The target was a DUF721 domain-containing protein: MIRKENMQSIGDALKQLVQSLGIEKQVEQYKIFDVWNEVVGPQVAKVAQPERIQNGVLIVAVNNAPWRSELTFRKRELLEKIHERTNSASITDIKFR

The starting design was an 87-residue minibinder: GEEEREALRQAMERALELTAEFPAVAEEFARRDLMSSQIINGFVRARRTLVEMRANGEVPTRGEMIDILAAFLPFQESAVEVLERLQ

The site was largely helical and hydrophobic. Binder helix 1 lay against target Met7, Ile10, Ala13, Leu14, Leu17 and Leu21. Helix 3 shared part of that surface and extended over target Val18, Ile23, Val27 and Tyr30, adding hydrogen bonds to the target backbone and a salt bridge to its Lys31. All structures and binding outcomes described here were computed, and none was measured.

## Mutant 1: D67R and F72I

Predicted affinity increased over the starting design following D67R and F72I. In helix 3, Asp67 had only grazed target Tyr30, whereas arginine rested against it, as a long cationic side chain can against an aromatic ring. Position 72 remained at the fringe of target Leu14. Arg67 offered the more visible explanation, but the swaps were not separated, and both passed into the working design.

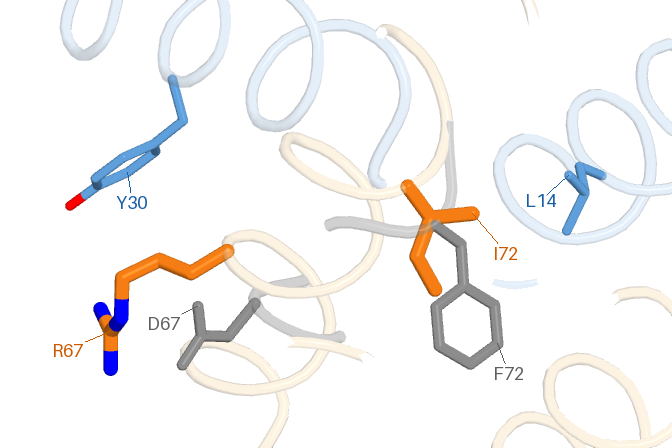
D67R and F72I beside target Leu14 and Tyr30, with old side chains gray, new ones orange and target residues blue. The close-ups each come from a single predicted structure, whose polar contacts are dashed; the text goes by what most predictions agree on, which may be fewer bonds.

## Mutant 2: A15R and L69Y

The mutant carrying A15R and L69Y was modelled as a far worse binder than the working design. Binder Ala15 had skirted target Leu17, and Leu69 had sat against target Val18. The mutant could not be placed reliably, so its contacts were unknown. Either a charge or a bulky phenol might have been hard to accommodate on this aliphatic surface. Neither was kept.

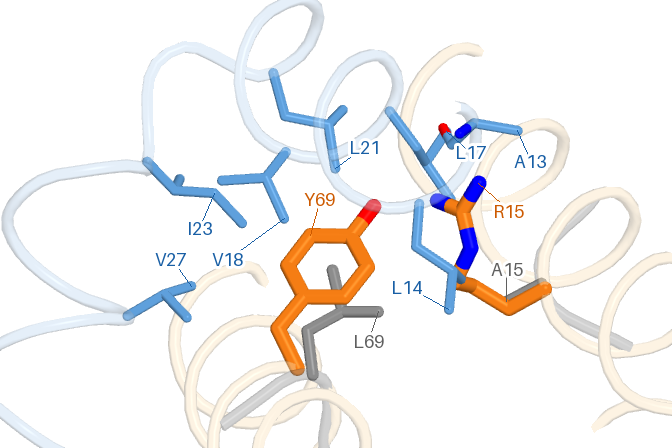
A15R and L69Y overlaid on the earlier design's pose, near target Leu14, Leu17, Val18 and Val27.

## Mutant 3: L69I and P74T

When L69I and P74T were applied, predicted binding went up. Ile69 retained leucine's contact with target Val18 and also reached Val27. Pro74 had leaned on target Lys31, whereas threonine met Asp34. In binder helix 2, Gln38 gained a hydrogen bond to the backbone of target Phe33 and contacts with Asp34 and Val35. Removing a proline may have let helix 3 and its neighbor settle differently. Both swaps joined the working design.

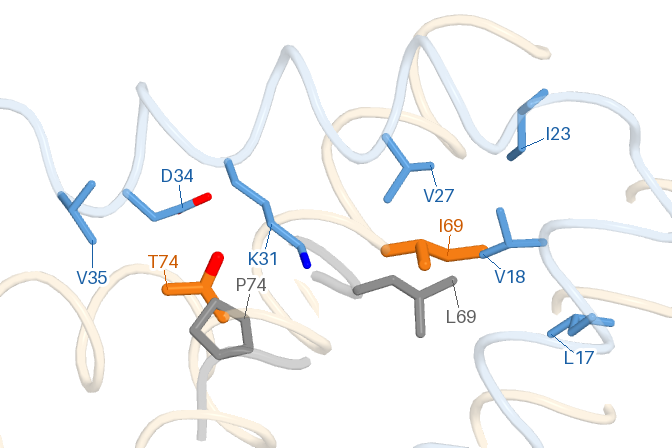
L69I and P74T with target Val18, Val27, Lys31 and Asp34.

## Mutant 4: R14Q and A15L

Following R14Q and A15L, computed affinity held near that of the working design. Glutamine preserved arginine's contact with target Leu17, and Leu15 engaged that residue more fully than alanine had. Elsewhere in helix 1, however, Leu8 lost target Leu21 and Thr19 lost target Leu14. Packing seemed to have been redistributed without net benefit, and the swaps were not adopted.

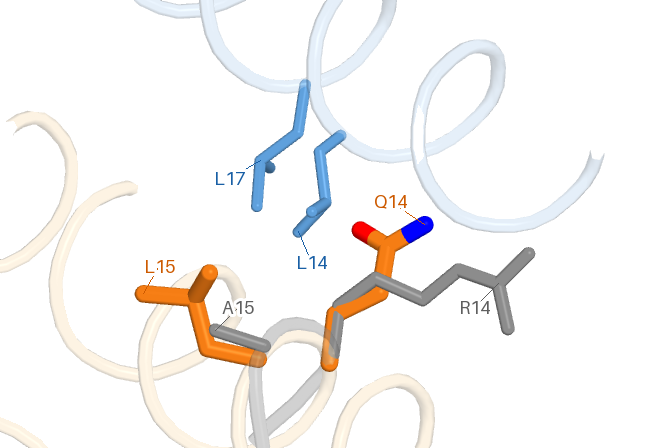
R14Q and A15L beside target Leu14 and Leu17.

## Mutant 5: I66H and E77Y

With I66H and E77Y, the binder looked much weaker in the prediction than the working design. Ile66 had nestled among target Ile23, Gln26, Val27 and Tyr30, and the more polar histidine lost Val27. Tyr77 gave up glutamate's salt bridge to target Lys31 and merely brushed Arg85. Either loss could have mattered, and the pair was set aside.

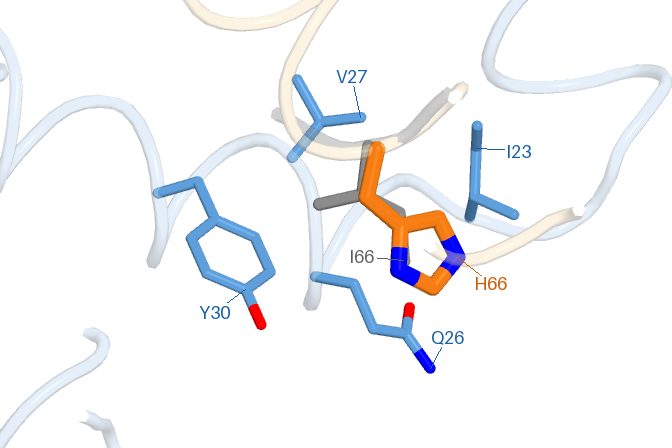
I66H among target Ile23, Gln26, Val27 and Tyr30.

## Mutant 6: G42Q and E84D

Once G42Q and E84D were introduced, modelled binding fell steeply. Gln42 in helix 2 pressed against target Asp34, which glycine had scarcely reached, while Asp84 conserved the salt bridge to target Lys4. Binder Gln38 lost target Val35, and Ala70 lost target Val27, although the binder backbone at Ala71 gained a hydrogen bond to target Asp34. These mixed changes did not explain so large a fall. The working design stood.

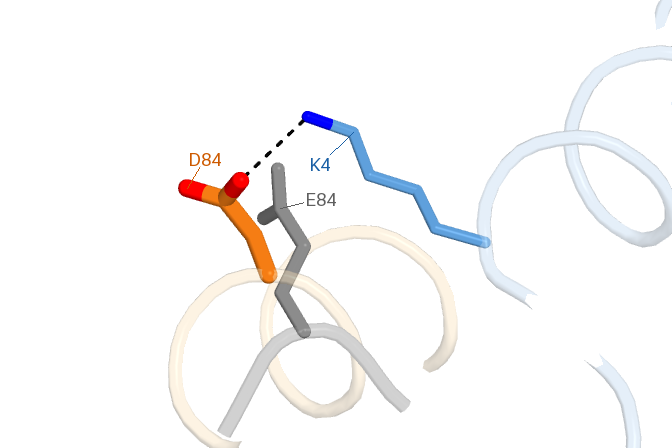
E84D beside target Lys4.

## Mutant 7: R14N and Q38H

Expected affinity decreased sharply from that of the working design after R14N and Q38H. The short Asn14 all but withdrew from target Leu17. His38 stayed against target Asp34 and Asn37 but lacked glutamine's hydrogen bonds to the backbone of Phe33 and Asn37, as well as its contact with Val35. A rigid ring probably could not reproduce the geometry of the flexible amide. Both swaps were dropped.

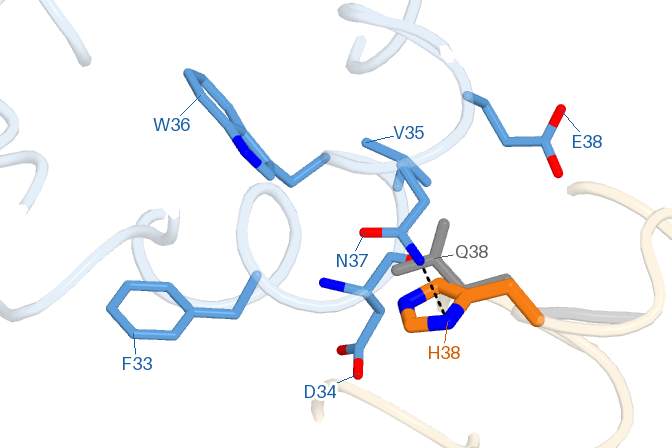
Q38H alongside the target segment from Phe33 to Glu38.

## Mutant 8: Q38Y and I66L

The Q38Y and I66L mutant was predicted to be a far poorer binder than the working design, and was not retained. Tyr38 touched only target Asn37, forfeiting the backbone hydrogen bonds. Leu66 had the same partners as isoleucine, yet binder Ile69 and Ala70 both lost target Val27. The missing bonds echoed the previous mutant, though altered branching at position 66 may also have contributed.

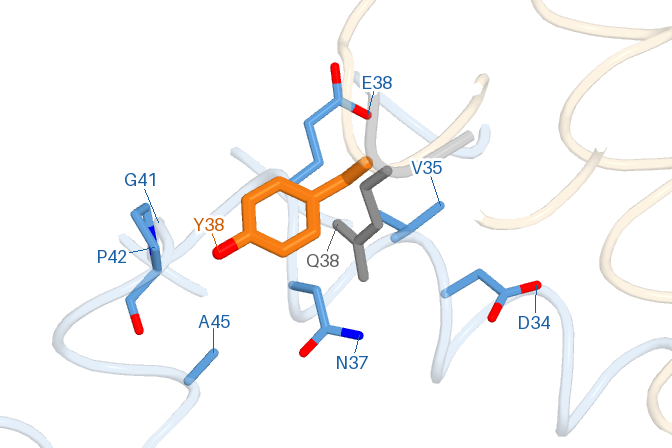
Q38Y near target Asp34, Val35, Asn37 and Glu38.

## Mutant 9: E13D and I69L

When E13D and I69L were made, computed binding stayed roughly flat. Binder position 13 had no persistent target partner with either acid. Restoring Leu69 preserved the contact with target Val18 and removed that with Val27. The apparent tolerance of this reversal suggested that P74T had supplied most of the gain in mutant 3. The working design kept Glu13 and Ile69.

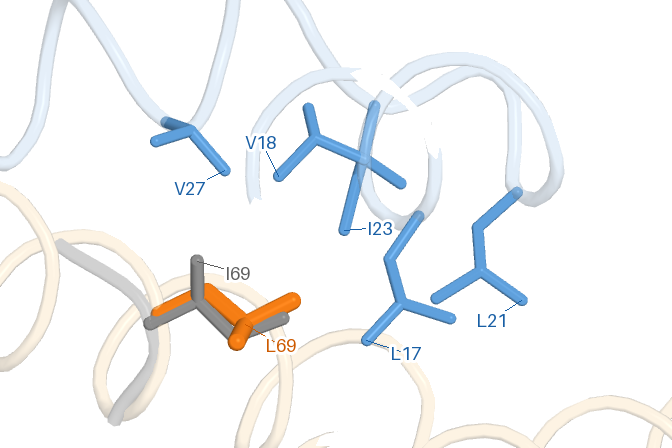
I69L amid target Leu17, Val18, Leu21, Ile23 and Val27.

## Mutant 10: A71Y and L73F

Predicted affinity dropped far below that of the working design following A71Y and L73F. Ala71 had lain just within reach of target Asp34, and tyrosine turned to Tyr30. Phe73 added target Lys15, Val18 and Val27 to leucine's contact with Leu14. Meanwhile, binder Gln38 lost its hold on target Phe33 and Asp34. The larger rings may have gained local contact at the expense of the overall fit, and neither was carried forward.

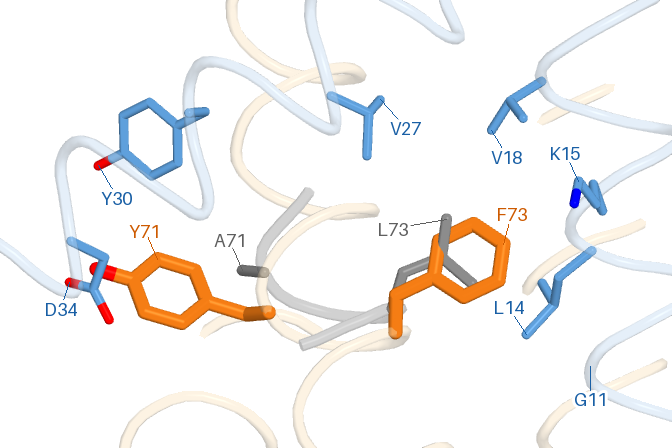
A71Y and L73F with target Leu14, Lys15, Val18, Val27, Tyr30 and Asp34.

## Mutant 11: L73Y and Q76V

The mutant bearing L73Y and Q76V looked, by computation, like a worse binder than the working design. Tyr73 exchanged target Leu14 for Lys15. Val76 still touched target Met7 but lost Gly11, and its hydrocarbon side chain could not replace glutamine's hydrogen bond to the Met7 backbone. Hydrophobic packing and polar anchoring plausibly both suffered. The swaps were left behind.

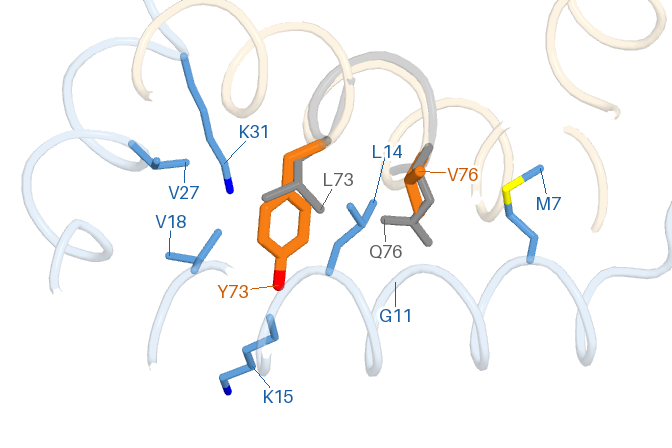
L73Y and Q76V near target Met7, Gly11, Leu14 and Lys15.

## Mutant 12: F22V and I66F

With F22V and I66F in place, predicted binding went down markedly. The smaller Val22 in helix 1 kept target Met7 but no longer reached Ile10. Phe66 retained all of isoleucine's neighbors, while binder Gln38 parted from target Phe33 and Asp34. Too little volume at one position, too much at the other, or both could have shifted the binder. The working design was unchanged.

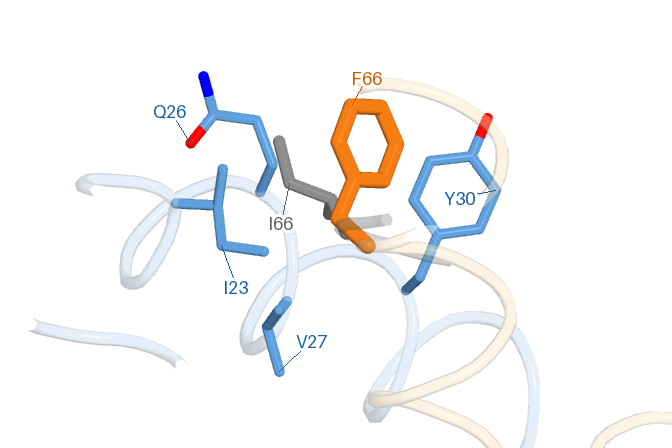
I66F among target Ile23, Gln26, Val27 and Tyr30.

## Mutant 13: A70H and A71Y

Modelled affinity decreased greatly relative to the working design after A70H and A71Y. Ala70 had fitted against target Val27, Tyr30 and Lys31. Histidine lost Val27 and formed a hydrogen bond to Asp34, while binder Tyr71 again met target Tyr30. Binder Gln38 lost its interactions with target Phe33, Asp34 and Val35. As in mutant 10, bulk on helix 3 appeared to unsettle helix 2, and the pair was discarded.

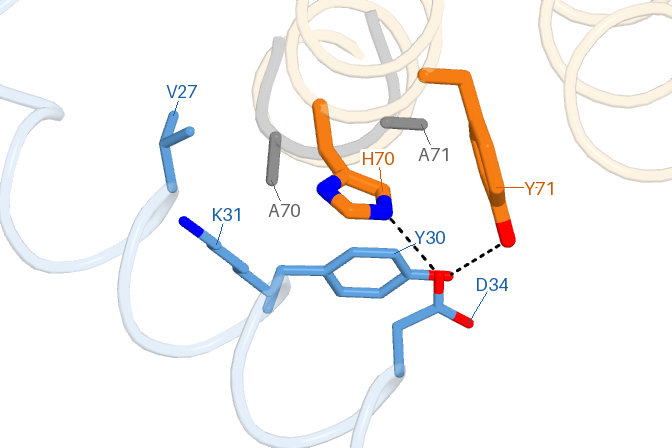
A70H and A71Y facing target Val27, Tyr30, Lys31 and Asp34.

## Mutant 14: L73A and E77L

The L73A and E77L mutant came out as a weaker predicted binder than the working design. Ala73 had no lasting target contact where leucine had met Leu14. Leu77 removed an acid from the vicinity of target Glu28, but also abolished the salt bridge to Lys31. Any relief of repulsion was apparently outweighed by the lost interactions, and neither swap was kept.

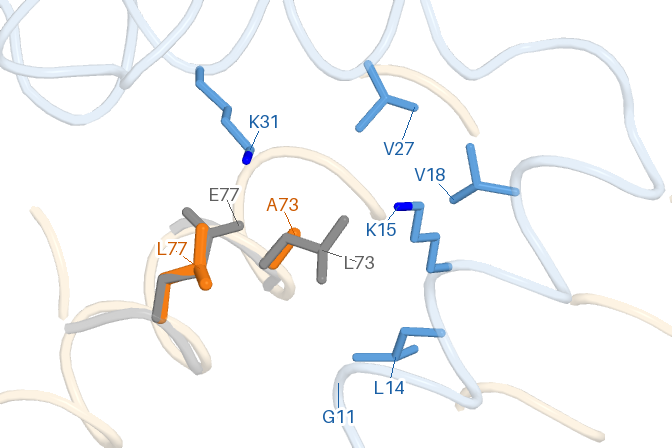
L73A and E77L with target Leu14, Val18, Val27 and Lys31.

## Mutant 15: A7R and G63P

When A7R and G63P were applied, expected binding remained about level. Arg7 in helix 1, like alanine before it, only skimmed target Leu21, and position 63 in helix 3 made no consistent target contact as glycine or proline. Their peripheral locations probably explained why such large chemical changes mattered so little. The working design stayed as it was.

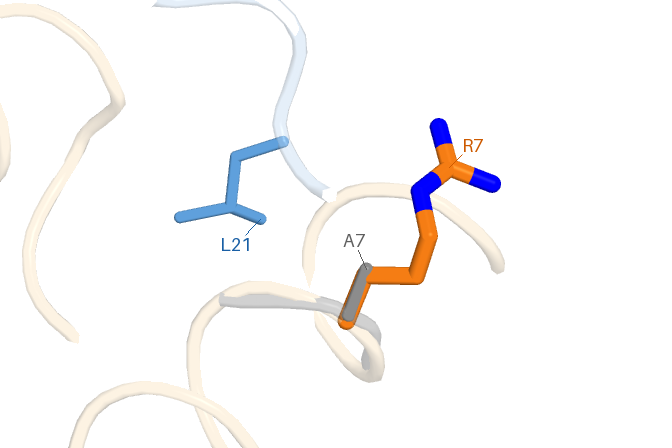
A7R beside target Leu21.

## Mutant 16: Q38R and Q76H

Following Q38R and Q76H, computed affinity was far lower than that of the working design. Binder Arg38 formed a salt bridge with target Glu38 in place of glutamine's backbone hydrogen bonds. His76 kept the bond to the backbone of target Met7 and added one to Gly11. Elsewhere, binder Ile39, Ile66 and Ala70 lost target Val35, Tyr30 and Val27, respectively. The new polar interactions seemed not to compensate, and the swaps were rejected.

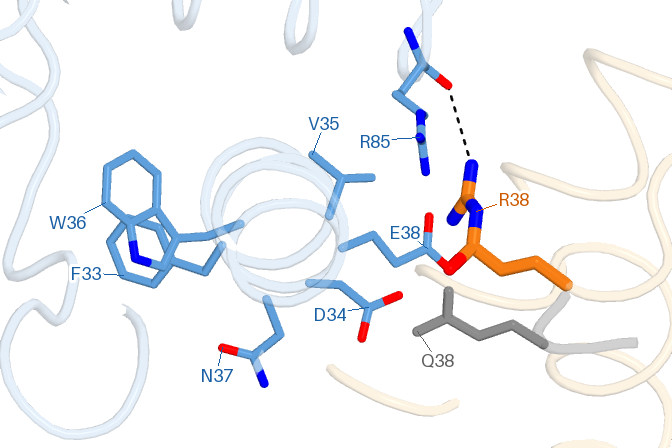
Q38R near target Phe33, Asn37, Glu38 and Arg85.

## Mutant 17: L18H and Q76I

The mutant with L18H and Q76I was modelled as a much worse binder than the working design, and was not adopted. Leu18 had covered target Ala13 and Leu14, but histidine held only Ala13. Ile76 remained against target Met7 and Gly11 without glutamine's hydrogen bond, and binder Gln38 lost its bond to target Phe33. A polar ring on the hydrophobic face and the missing bonds were both plausible causes.

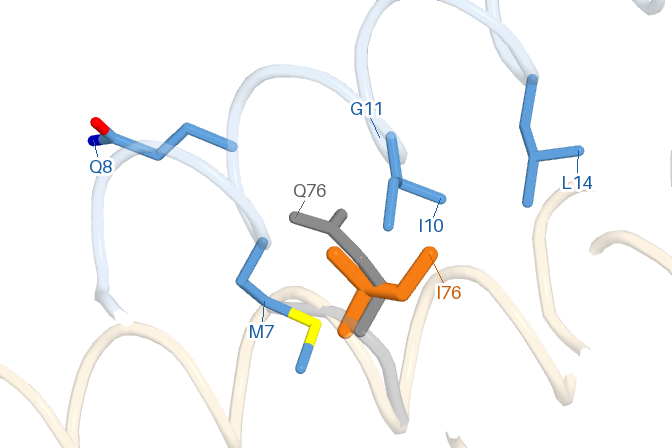
Q76I beside target Met7, Gln8, Ile10, Gly11 and Leu14.

## The resulting design and the target's preferences

The best design overall was mutant 3, which carried D67R, L69I, F72I and P74T and was predicted to bind far better than the start. Its sequence was: GEEEREALRQAMERALELTAEFPAVAEEFARRDLMSSQIINGFVRARRTLVEMRANGEVPTRGEMIRIIAAILTFQESAVEVLERLQ

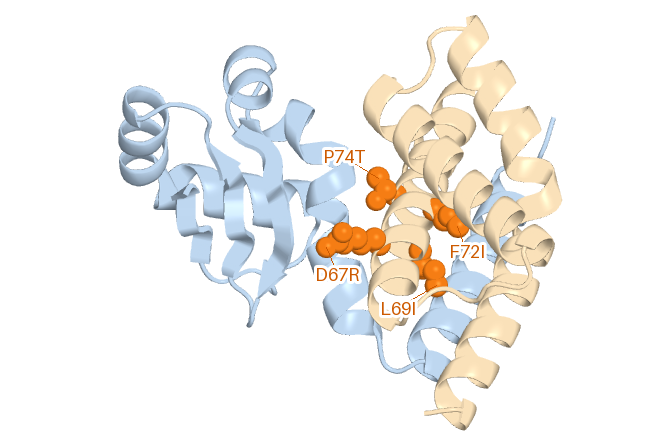
The whole final complex, with the target pale blue, the binder pale orange and side chains that differ from the start as orange spheres.

The predictions favored a closely fitted hydrophobic face. Binder Leu18, Phe22 and Leu73 covered the target helix from Met7 to Leu14, while Ile66 and Ile69 covered target Val18, Ile23 and Val27, with leucine serving about equally at position 69. Beside them, the preferred design had arginine at 67 against target Tyr30 and threonine rather than proline at 74.

Around that face, the models favored binder Gln38 and Gln76 for hydrogen bonds to the target backbone, and Glu77 opposite target Lys31. Binder Arg62 also bonded to the target backbone, though it was never varied, and Glu84 paired with target Lys4.

Because swaps came in pairs, individual penalties remained inferences. With that limit, the predictions argued against replacing either of those glutamines, placing rings at binder positions 66, 69 or 73, or enlarging Gly42, Ala70 and Ala71. Peripheral positions such as 7, 13 and 63 tolerated the changes tried, but within the interface the predictions favored side chains that made their own contacts without displacing those of their neighbors.